Mutations in a nanobody against a Microbacterium DUF5655 protein

The target was a DUF5655 domain-containing protein from an unclassified Microbacterium.

Target sequence: MDQEPTVEQYLDGKSPEVVALYDRFIELAEGCGPFIYSVNKSAITIKGTRRGFAGVVPGDDHLRGYLDLTRAIGADPRIQRSAPYESRLFVNYFRVTSLDEMDDTFAQWLAEAYEVGRGAHLAGPKQR

Starting nanobody, numbered sequentially along the chain: EVQLVESGGGLVQAGGSLRLSCVASGIDIDFIVMAWYRQPPGNERDWVATIRRESTKYADSVKGRFTVSRDNAKNTLYLQMNSLEPEDTATYYCWDQWDDIWGQGTLVTVSS

This is the structural model for those sequences.
């Protein structure tokens, strides 16, 4: 079958620790509201009603990914890089190695990204 | 492992066109910031263009002449270079900002 890989196929061969990191990330995302998976050869991405807002790439001993926010996340050891790519959006690249790193602060970042996924950055008044 | 392989360079006369390709593996280039840089002979690398999703930006020296684009199905980044000038002579590199990985480069020589 010439289909994009499933999440299960993508996680095949990953350690139980990495699978647990992935599961925690998804649990936090589910707490924000409904979304759709967009799994491709290199990444598991998630999309809200208007656009993608986050994605993850499971590694051998870590989970890395990105969060699309309307701001750069400041100094934090979990954030590898932030870059603007439109006047209103920043991609924030993260890397985590433990469940403890996906704490309330991380959940808040994901909630901010989820609002981008709903297009809230486009629906608000520009003059504000 | 992330790898970037540039191709499409060569010798072209001033006013001509070339399209460079950068084939990526090990990472989906749609969601990351990708860029083209160039290194003229004997000089430092200069930024040329940046793309992520639908957002593009260009150095002033190439605006209106160069276009960066991406084919997600082929995981390939392109640089279309038109109205080439001798000062465009350089080795062109693609860059994966997330991993800080460069390709090997492809040489473009623009003759008068």
């Amino acid at each position: 079958m010439d289909q994009e890989p499933t999440v299960e196929q993508y996680l095949d061969g990953k350690s139980p620790e990495v699978v647990a990191l992935y599961d925690r990330f998804i649990e936090l995302a589910e707490g924000c509201g409904p979304f759709i998976y967009s799994v491709n050869k290199s990444a598991i991405t998630i999309k809200g009603t208007r656009r993608g807002f986050a994605g993850v790439v499971p590694g051998d001993d870590h989970l890395r990914g990105y969060l699309d926010l309307t701001r750069a996340i400041g100094a934090d050891p979990r954030i590898q890089r932030s870059a603007p790519y439109e006047s209103r959006l920043f991609v924030n690249y993260f890397r985590v190695t433990s469940l403890d790193e996906m704490d309330d602060t991380f959940a808040q970042w994901l909630a901010e990204a989820y609002e981008v996924g709903r297009g809230a950055h486009l629906a608000g008044p520009k003059q504000r | 492992e992330v790898q970037l392989v540039e191709s499409g360079g060569g010798l072209v006369q001033a006013g001509g066109s070339l399209r460079l390709s950068c084939v990526a593996s090990g990472i989906d280039i749609d969601f990351i910031v990708m860029a083209w840089y160039r290194q003229p002979p004997g000089n430092e690398r200069d930024w040329v263009a940046t793309i992520r999703r639908e957002s593009t930006k260009y150095a002033d020296s190439v605006k209106g002449r160069f276009t960066v684009s991406r084919d997600n199905a082929k995981n390939t980044l392109y640089l279309q270079m038109n109205s080439l000038e001798p000062e465009d002579t350089a080795t062109y590199y693609c860059w994966d900002q997330w991993d800080d990985i460069w390709g090997q480069g492809t040489l473009v020589t623009v003759s008068s």

All structures and outcomes here came from computational prediction, and none was confirmed by experiment.

The first trial made the binder mutation R52->Y in CDR2. The arginine had formed a salt bridge with target D68 and packed against target Y85 and V91. The modelled interaction got weaker, and the variant could not be placed reliably on the target. Tyrosine has no positive charge to offer D68, which may explain the loss. The starting design remained the parent, the best design so far.

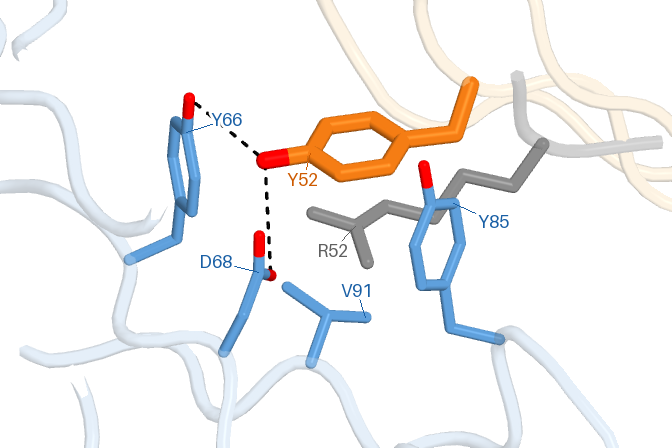
R52->Y beside target Y66, D68, Y85 and V91, with the old side chain gray, the new one orange and target residues blue. The close-ups each come from a single predicted structure, whose polar contacts are dashed; the text goes by what most predictions agree on, which may be fewer bonds.

Trial 2 combined K57->M + Q97->A. Binder K57 in CDR2 had no lasting contact, while Q97 in CDR3 made a backbone hydrogen bond with target R81. Computed binding went up sharply, and the variant became the parent. M57 lay against target P84, Y85 and E86, and A97 kept the backbone bond. Binder V33 and W95 gained packing on target V91 and R81, although binder D99 lost its salt bridge to target R64. Methionine plausibly suited the proline and tyrosine rings better than a charged lysine, but neither mutation was tested alone.

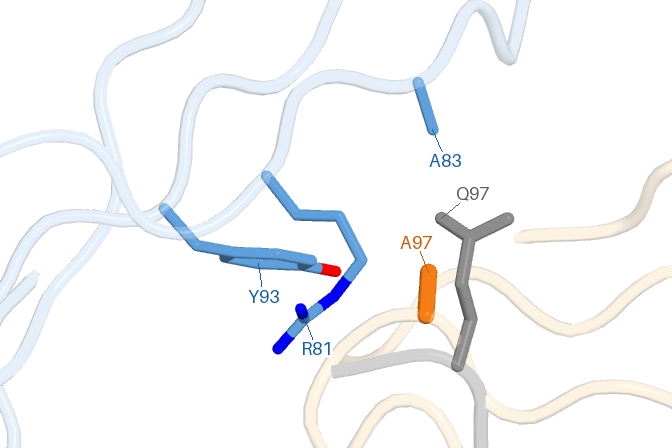
Q97->A with target R81, A83 and Y93.

Trial 3 introduced D28->T + W98->D. In CDR1, D28 had hydrogen-bonded to target S42. In CDR3, W98 had covered target V57, R64, G65 and Y93, with backbone hydrogen bonds to R64 and R81. This variant was expected to be a much weaker binder and had no dependable pose. Exchanging a broad aromatic ring for a small acid probably cost packing, though the threonine may also have contributed.

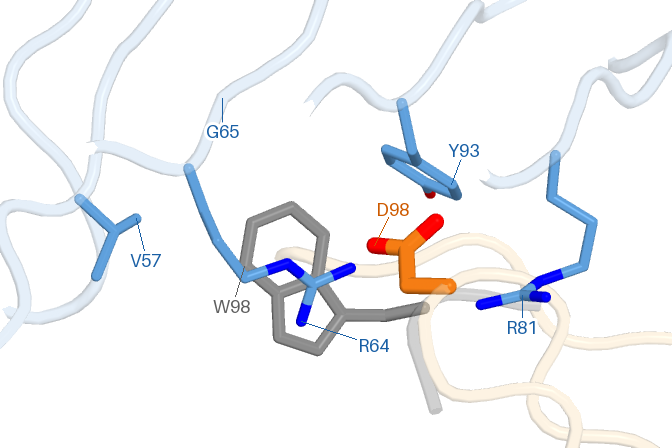
W98->D, laid onto the parent's pose, with target V57, R64, G65, R81 and Y93.

In trial 4, M57->R + A97->E replaced the methionine resting on target P84, Y85 and E86 and the alanine backbone-bonded to target R81. The modelled interaction got much weaker. Binder R57 found no stable partner. E97 kept the backbone bond and packed on R81 without forming a salt bridge, while binder W95 lost its hold there. Opposite charges near target E86 and R81 apparently could not make up for the lost packing.

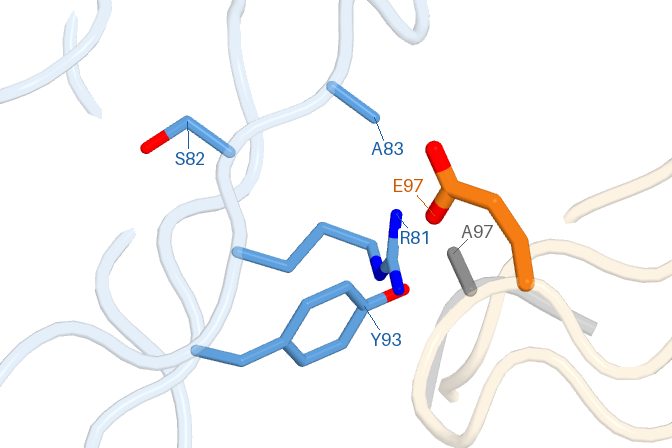
A97->E with target R81, S82, A83 and Y93.

Trial 5 made W98->D alone, removing the ring that spanned target V57, R64, G65 and Y93. Computed binding fell steeply. The aspartate touched and hydrogen-bonded to Y93 and kept the backbone bond to R81, but left the other three residues. Binder V33 also lost its backbone bond to Y93. Glycine has no side chain, so target G65 probably leaves a hollow that tryptophan can fill and aspartate cannot.

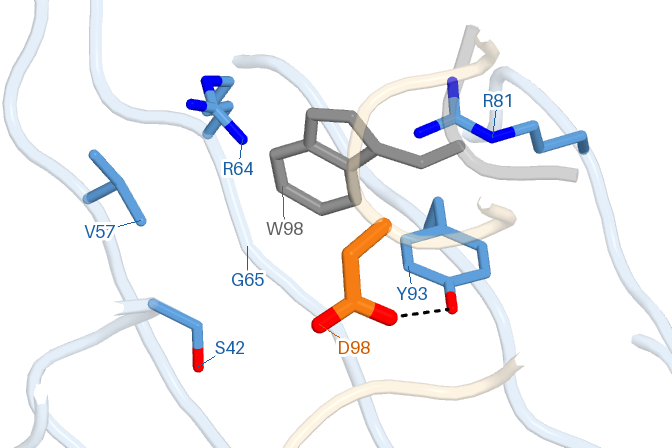
W98->D with target S42, V57, R64, G65, R81 and Y93.

Trial 6 made D100->N in CDR3, where the aspartate had packed on target R81 and formed a salt bridge with it. The variant was expected to be a stronger binder and became the parent. Asparagine kept the packing without the salt bridge. The contacts did not explain the gain, though an exposed ion pair can be worth little once the cost of shedding water is paid.

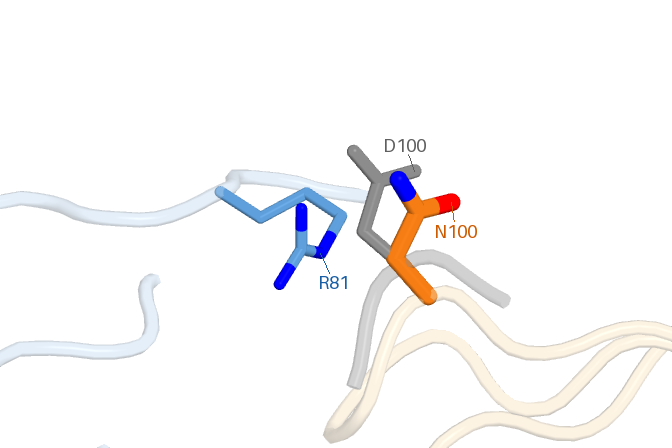
D100->N with target R81.

Trial 7 paired R52->L + W98->L. Binder R52 had bridged to target D68, hydrogen-bonded to Y85 and packed on Y66, Y85 and V91, while W98 occupied the patch around target G65. Computed binding went down a long way, and no convincing pose emerged. Leucine is hydrophobic, but it probably lacked both the arginine's charged reach and the tryptophan's breadth.

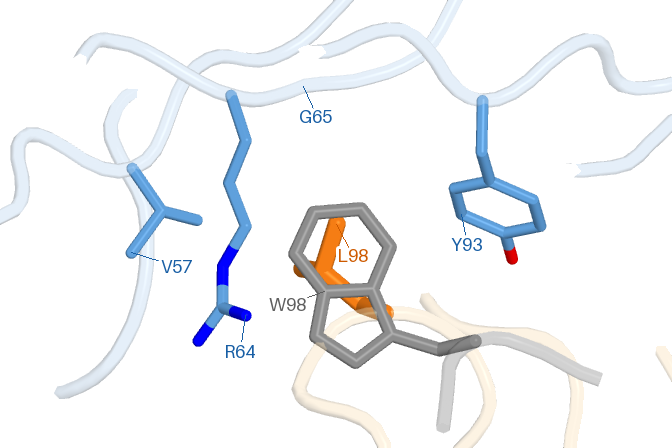
W98->L with target V57, R64, G65 and Y93.

Trial 8 made F31->Y + R53->D. F31 in CDR1 had rested on target S42 and Y66, and R53 in CDR2 had hydrogen-bonded to Y66. The modelled interaction weakened greatly. Y31 shifted to target N40, D53 made no persistent contact, and binder R52 lost target V91. Both mutated positions had let go of Y66, and the new acid may also have been unwelcome near target D68.

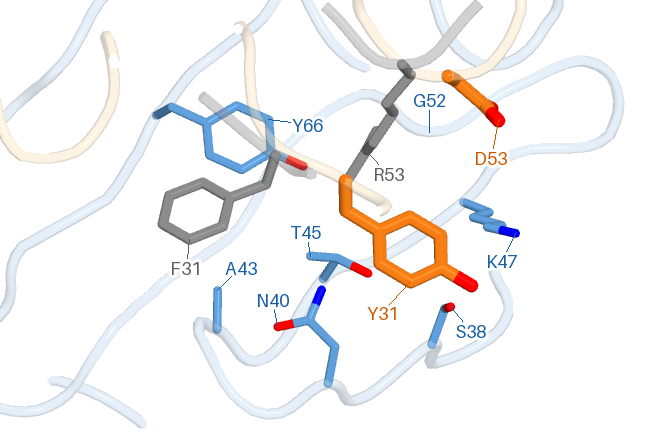
F31->Y + R53->D with target S38, N40, A43, T45, K47, G52 and Y66.

Trial 9 applied R52->Y to the current parent, whose arginine paired with target D68 amid Y66, Y85 and V91. The result was expected to be a far weaker binder. Tyrosine still packed on Y85 and V91, but it lost the Y66 contact and the hydrogen bond to Y85, and offered D68 only a neutral hydrogen bond. As a lone mutation, it suggested that this site needed arginine's charge and flexible reach.

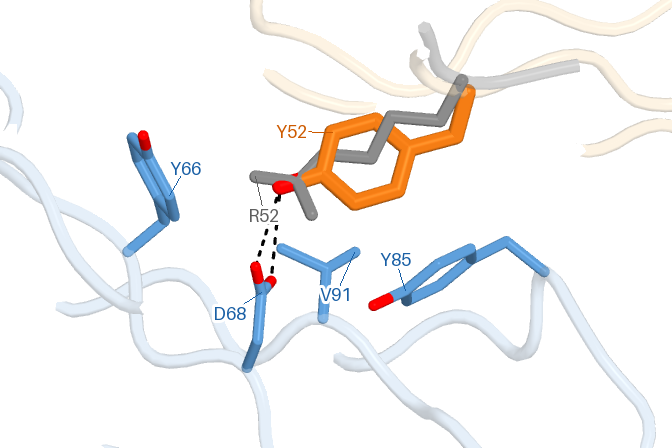
R52->Y with target Y66, D68, Y85 and V91.

Trial 10 combined S55->Y + M57->R in CDR2. The serine had touched target Y85 and hydrogen-bonded to E86, and the methionine had packed along target P84 to E86. Computed binding dropped heavily, leaving no trustworthy pose. Tyrosine may have crowded a site suited to a small residue, and arginine may again have been a poor substitute for methionine's nonpolar surface.

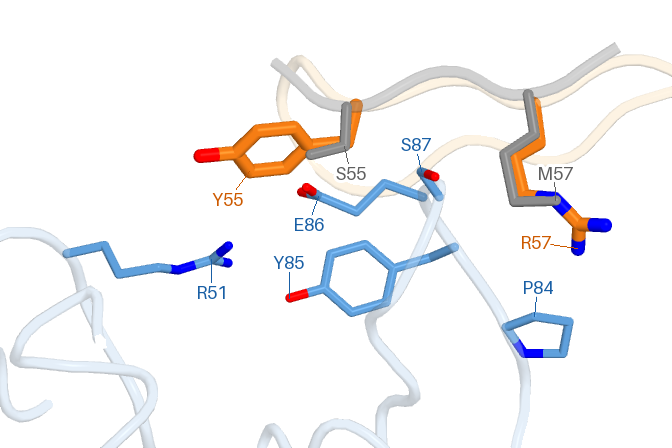
S55->Y + M57->R with target R51, P84, Y85, E86 and S87.

Trial 11 made F31->Y + W95->Y. Binder F31 had lain on target S42 and Y66, and W95 in CDR3 on target R81. The modelled interaction became far weaker, and the binder's position was uncertain. Both replacements were aromatic, but an added hydroxyl at 31 or a smaller ring at 95 could have spoiled the fit.

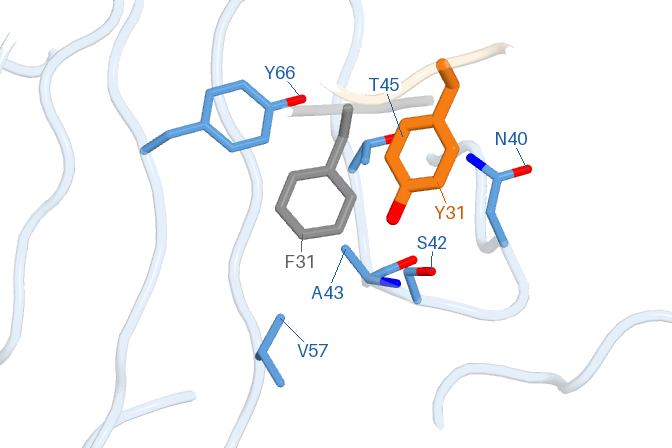
F31->Y with target N40, S42, A43, T45, V57 and Y66.

Trial 12 introduced I32->T + V33->L in CDR1. I32 had only grazed target Y93, while V33 packed on target A83 and Y85 and made a backbone hydrogen bond with Y93. Computed binding went up, making this the new parent. T32 remained peripheral, and L33 kept the backbone bond while packing on A83 and V91. Binder D28 and R53 gained salt bridges to target K41 and D68, and A97 reached Y93, although F31 left target Y66. Leucine may have fitted the hydrophobic patch better, but its effect could not be separated from the threonine's.

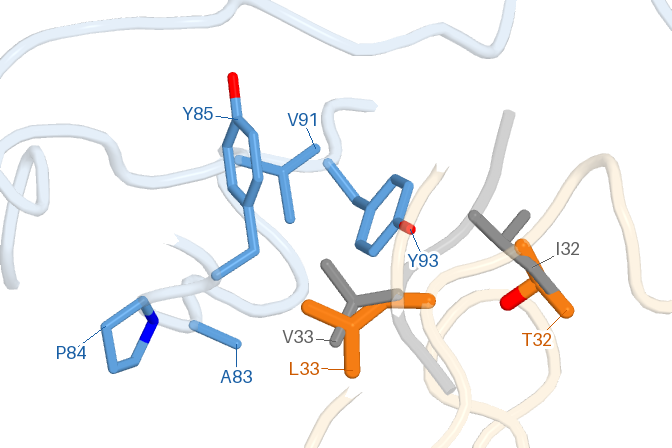
I32->T + V33->L with target A83, P84, Y85, V91 and Y93.

Trial 13 made R52->W + W98->S, replacing the arginine paired with target D68 and the tryptophan over target V57, R64, G65 and Y93. The variant was expected to be a much weaker binder. W52 packed widely, on target Y66, Y85, V91 and Y93, but only hydrogen-bonded to D68, and binder R53 lost its salt bridge there too. S98 hydrogen-bonded to R64 and touched Y93, leaving V57 and G65. Extra aromatic contact at 52 seemingly could not offset the missing charge and the missing ring at 98.

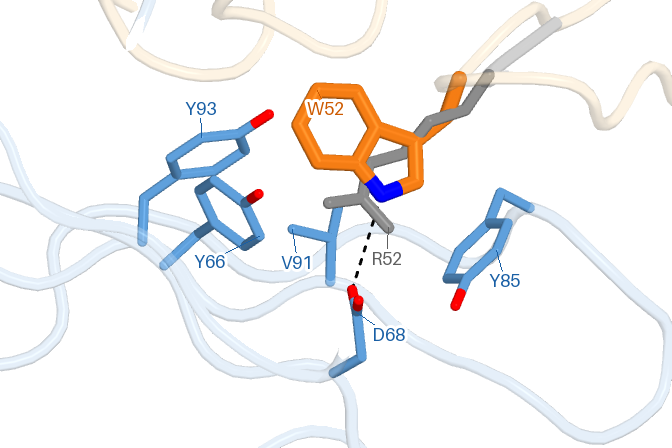
R52->W with target Y66, D68, Y85, V91 and Y93.

Trial 14 paired L33->W + T56->S. The leucine had packed on target A83 and V91 and was backbone-bonded to Y93, whereas T56 in CDR2 merely brushed target Y85. Computed binding declined sharply, and no pose was well supported. Tryptophan was plausibly too bulky for a site that had accepted valine and leucine, although it was not tested separately.

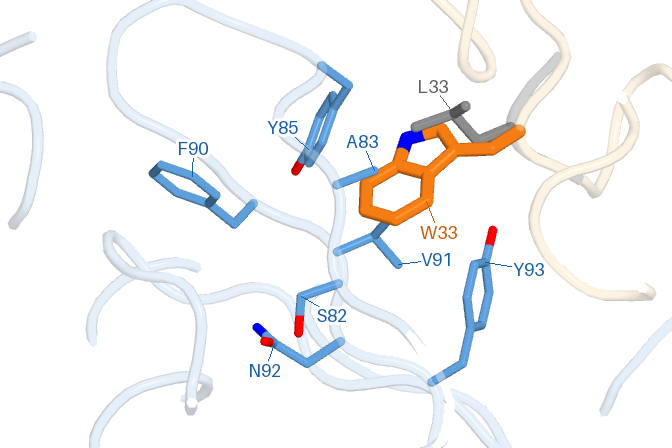
L33->W, laid onto the parent's pose, with target S82, A83, Y85, F90, V91, N92 and Y93.

Trial 15 combined R52->Y + S55->W, changing the binder's arginine at target D68 and its serine at target Y85 and E86. The modelled interaction got much weaker. Y52 again reduced the salt bridge to a hydrogen bond. W55 packed on target R51, Y85 and E86 but lost the hydrogen bond to E86, and binder R53 ended up near the like charge of R51. The added bulk apparently did not compensate for these poorer polar pairings.

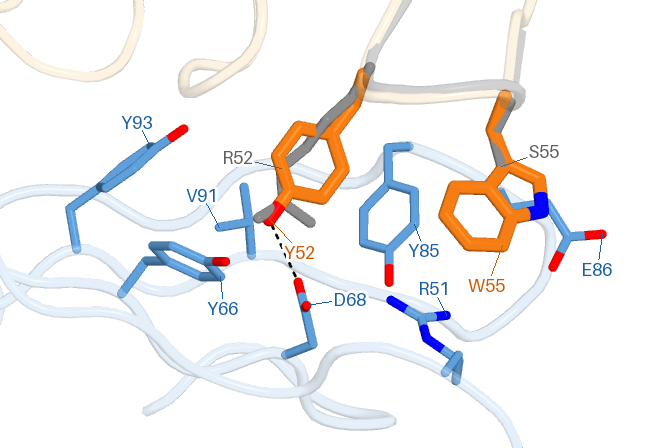
R52->Y + S55->W with target R51, Y66, D68, Y85, E86, V91 and Y93.

Trial 16 made M57->F + N100->D. Binder M57 had spanned target P84, Y85 and E86, and N100 had packed on target R81. Computed binding went down markedly. F57 touched only P84, D100 packed on R81 without regaining its salt bridge, and binder L33 lost target V91 and its backbone bond to Y93. A rigid ring may have followed this surface less well than flexible methionine, and the aspartate also undid the mutation favored in trial 6.

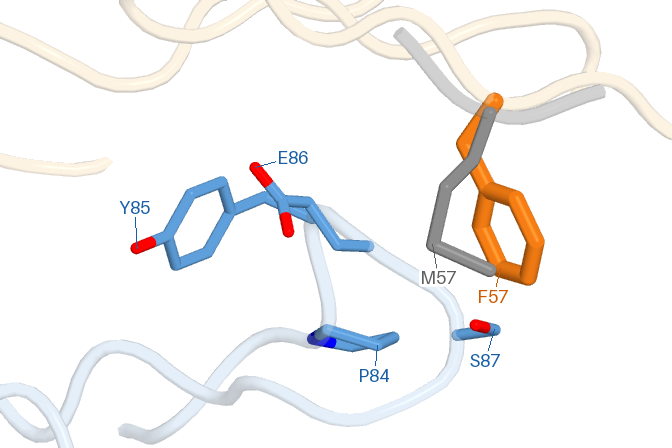
M57->F with target P84, Y85, E86 and S87.

The best design was that of trial 12, carrying I32->T + V33->L + K57->M + Q97->A + D100->N. It was expected to be a much stronger binder than the start, and its interface was predicted with confidence.

Final sequence: EVQLVESGGGLVQAGGSLRLSCVASGIDIDFTLMAWYRQPPGNERDWVATIRRESTMYADSVKGRFTVSRDNAKNTLYLQMNSLEPEDTATYYCWDAWDNIWGQGTLVTVSS

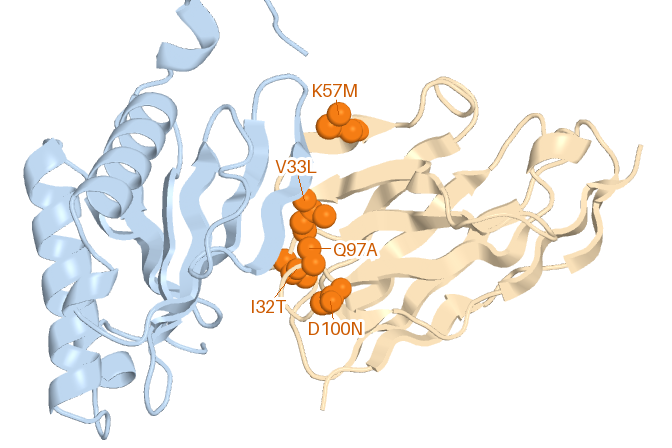
The final complex, with the target pale blue, the binder pale orange and side chains that differ from the start as orange spheres.

The predictions favored a binder that covered the target's strands with well-fitted side chains. The clearest preferences, backed by single mutations, were tryptophan at binder 98 over target V57, R64, G65 and Y93, arginine at 52 paired with target D68, and neutral asparagine over aspartate at 100 beside target R81. Combined mutations pointed to flexible methionine at 57 along target P84 to E86, a medium aliphatic residue at 33 against target A83 and V91, and a small one at 97, with backbone bonds from 33, 97 and 98 preserved. Around these, the favored design kept binder D28 at target K41, F31 at S42 and A43, R53 at Y66 and D68, S55 at E86, and W95 at R81.

The predictions went against shrinking residue 98 or removing the charge at 52. Less conclusively, they disfavored large rings at 33, 55 and 57, tyrosine at 31, and charges added at 57 or 97 merely because an opposite charge lay nearby on the target.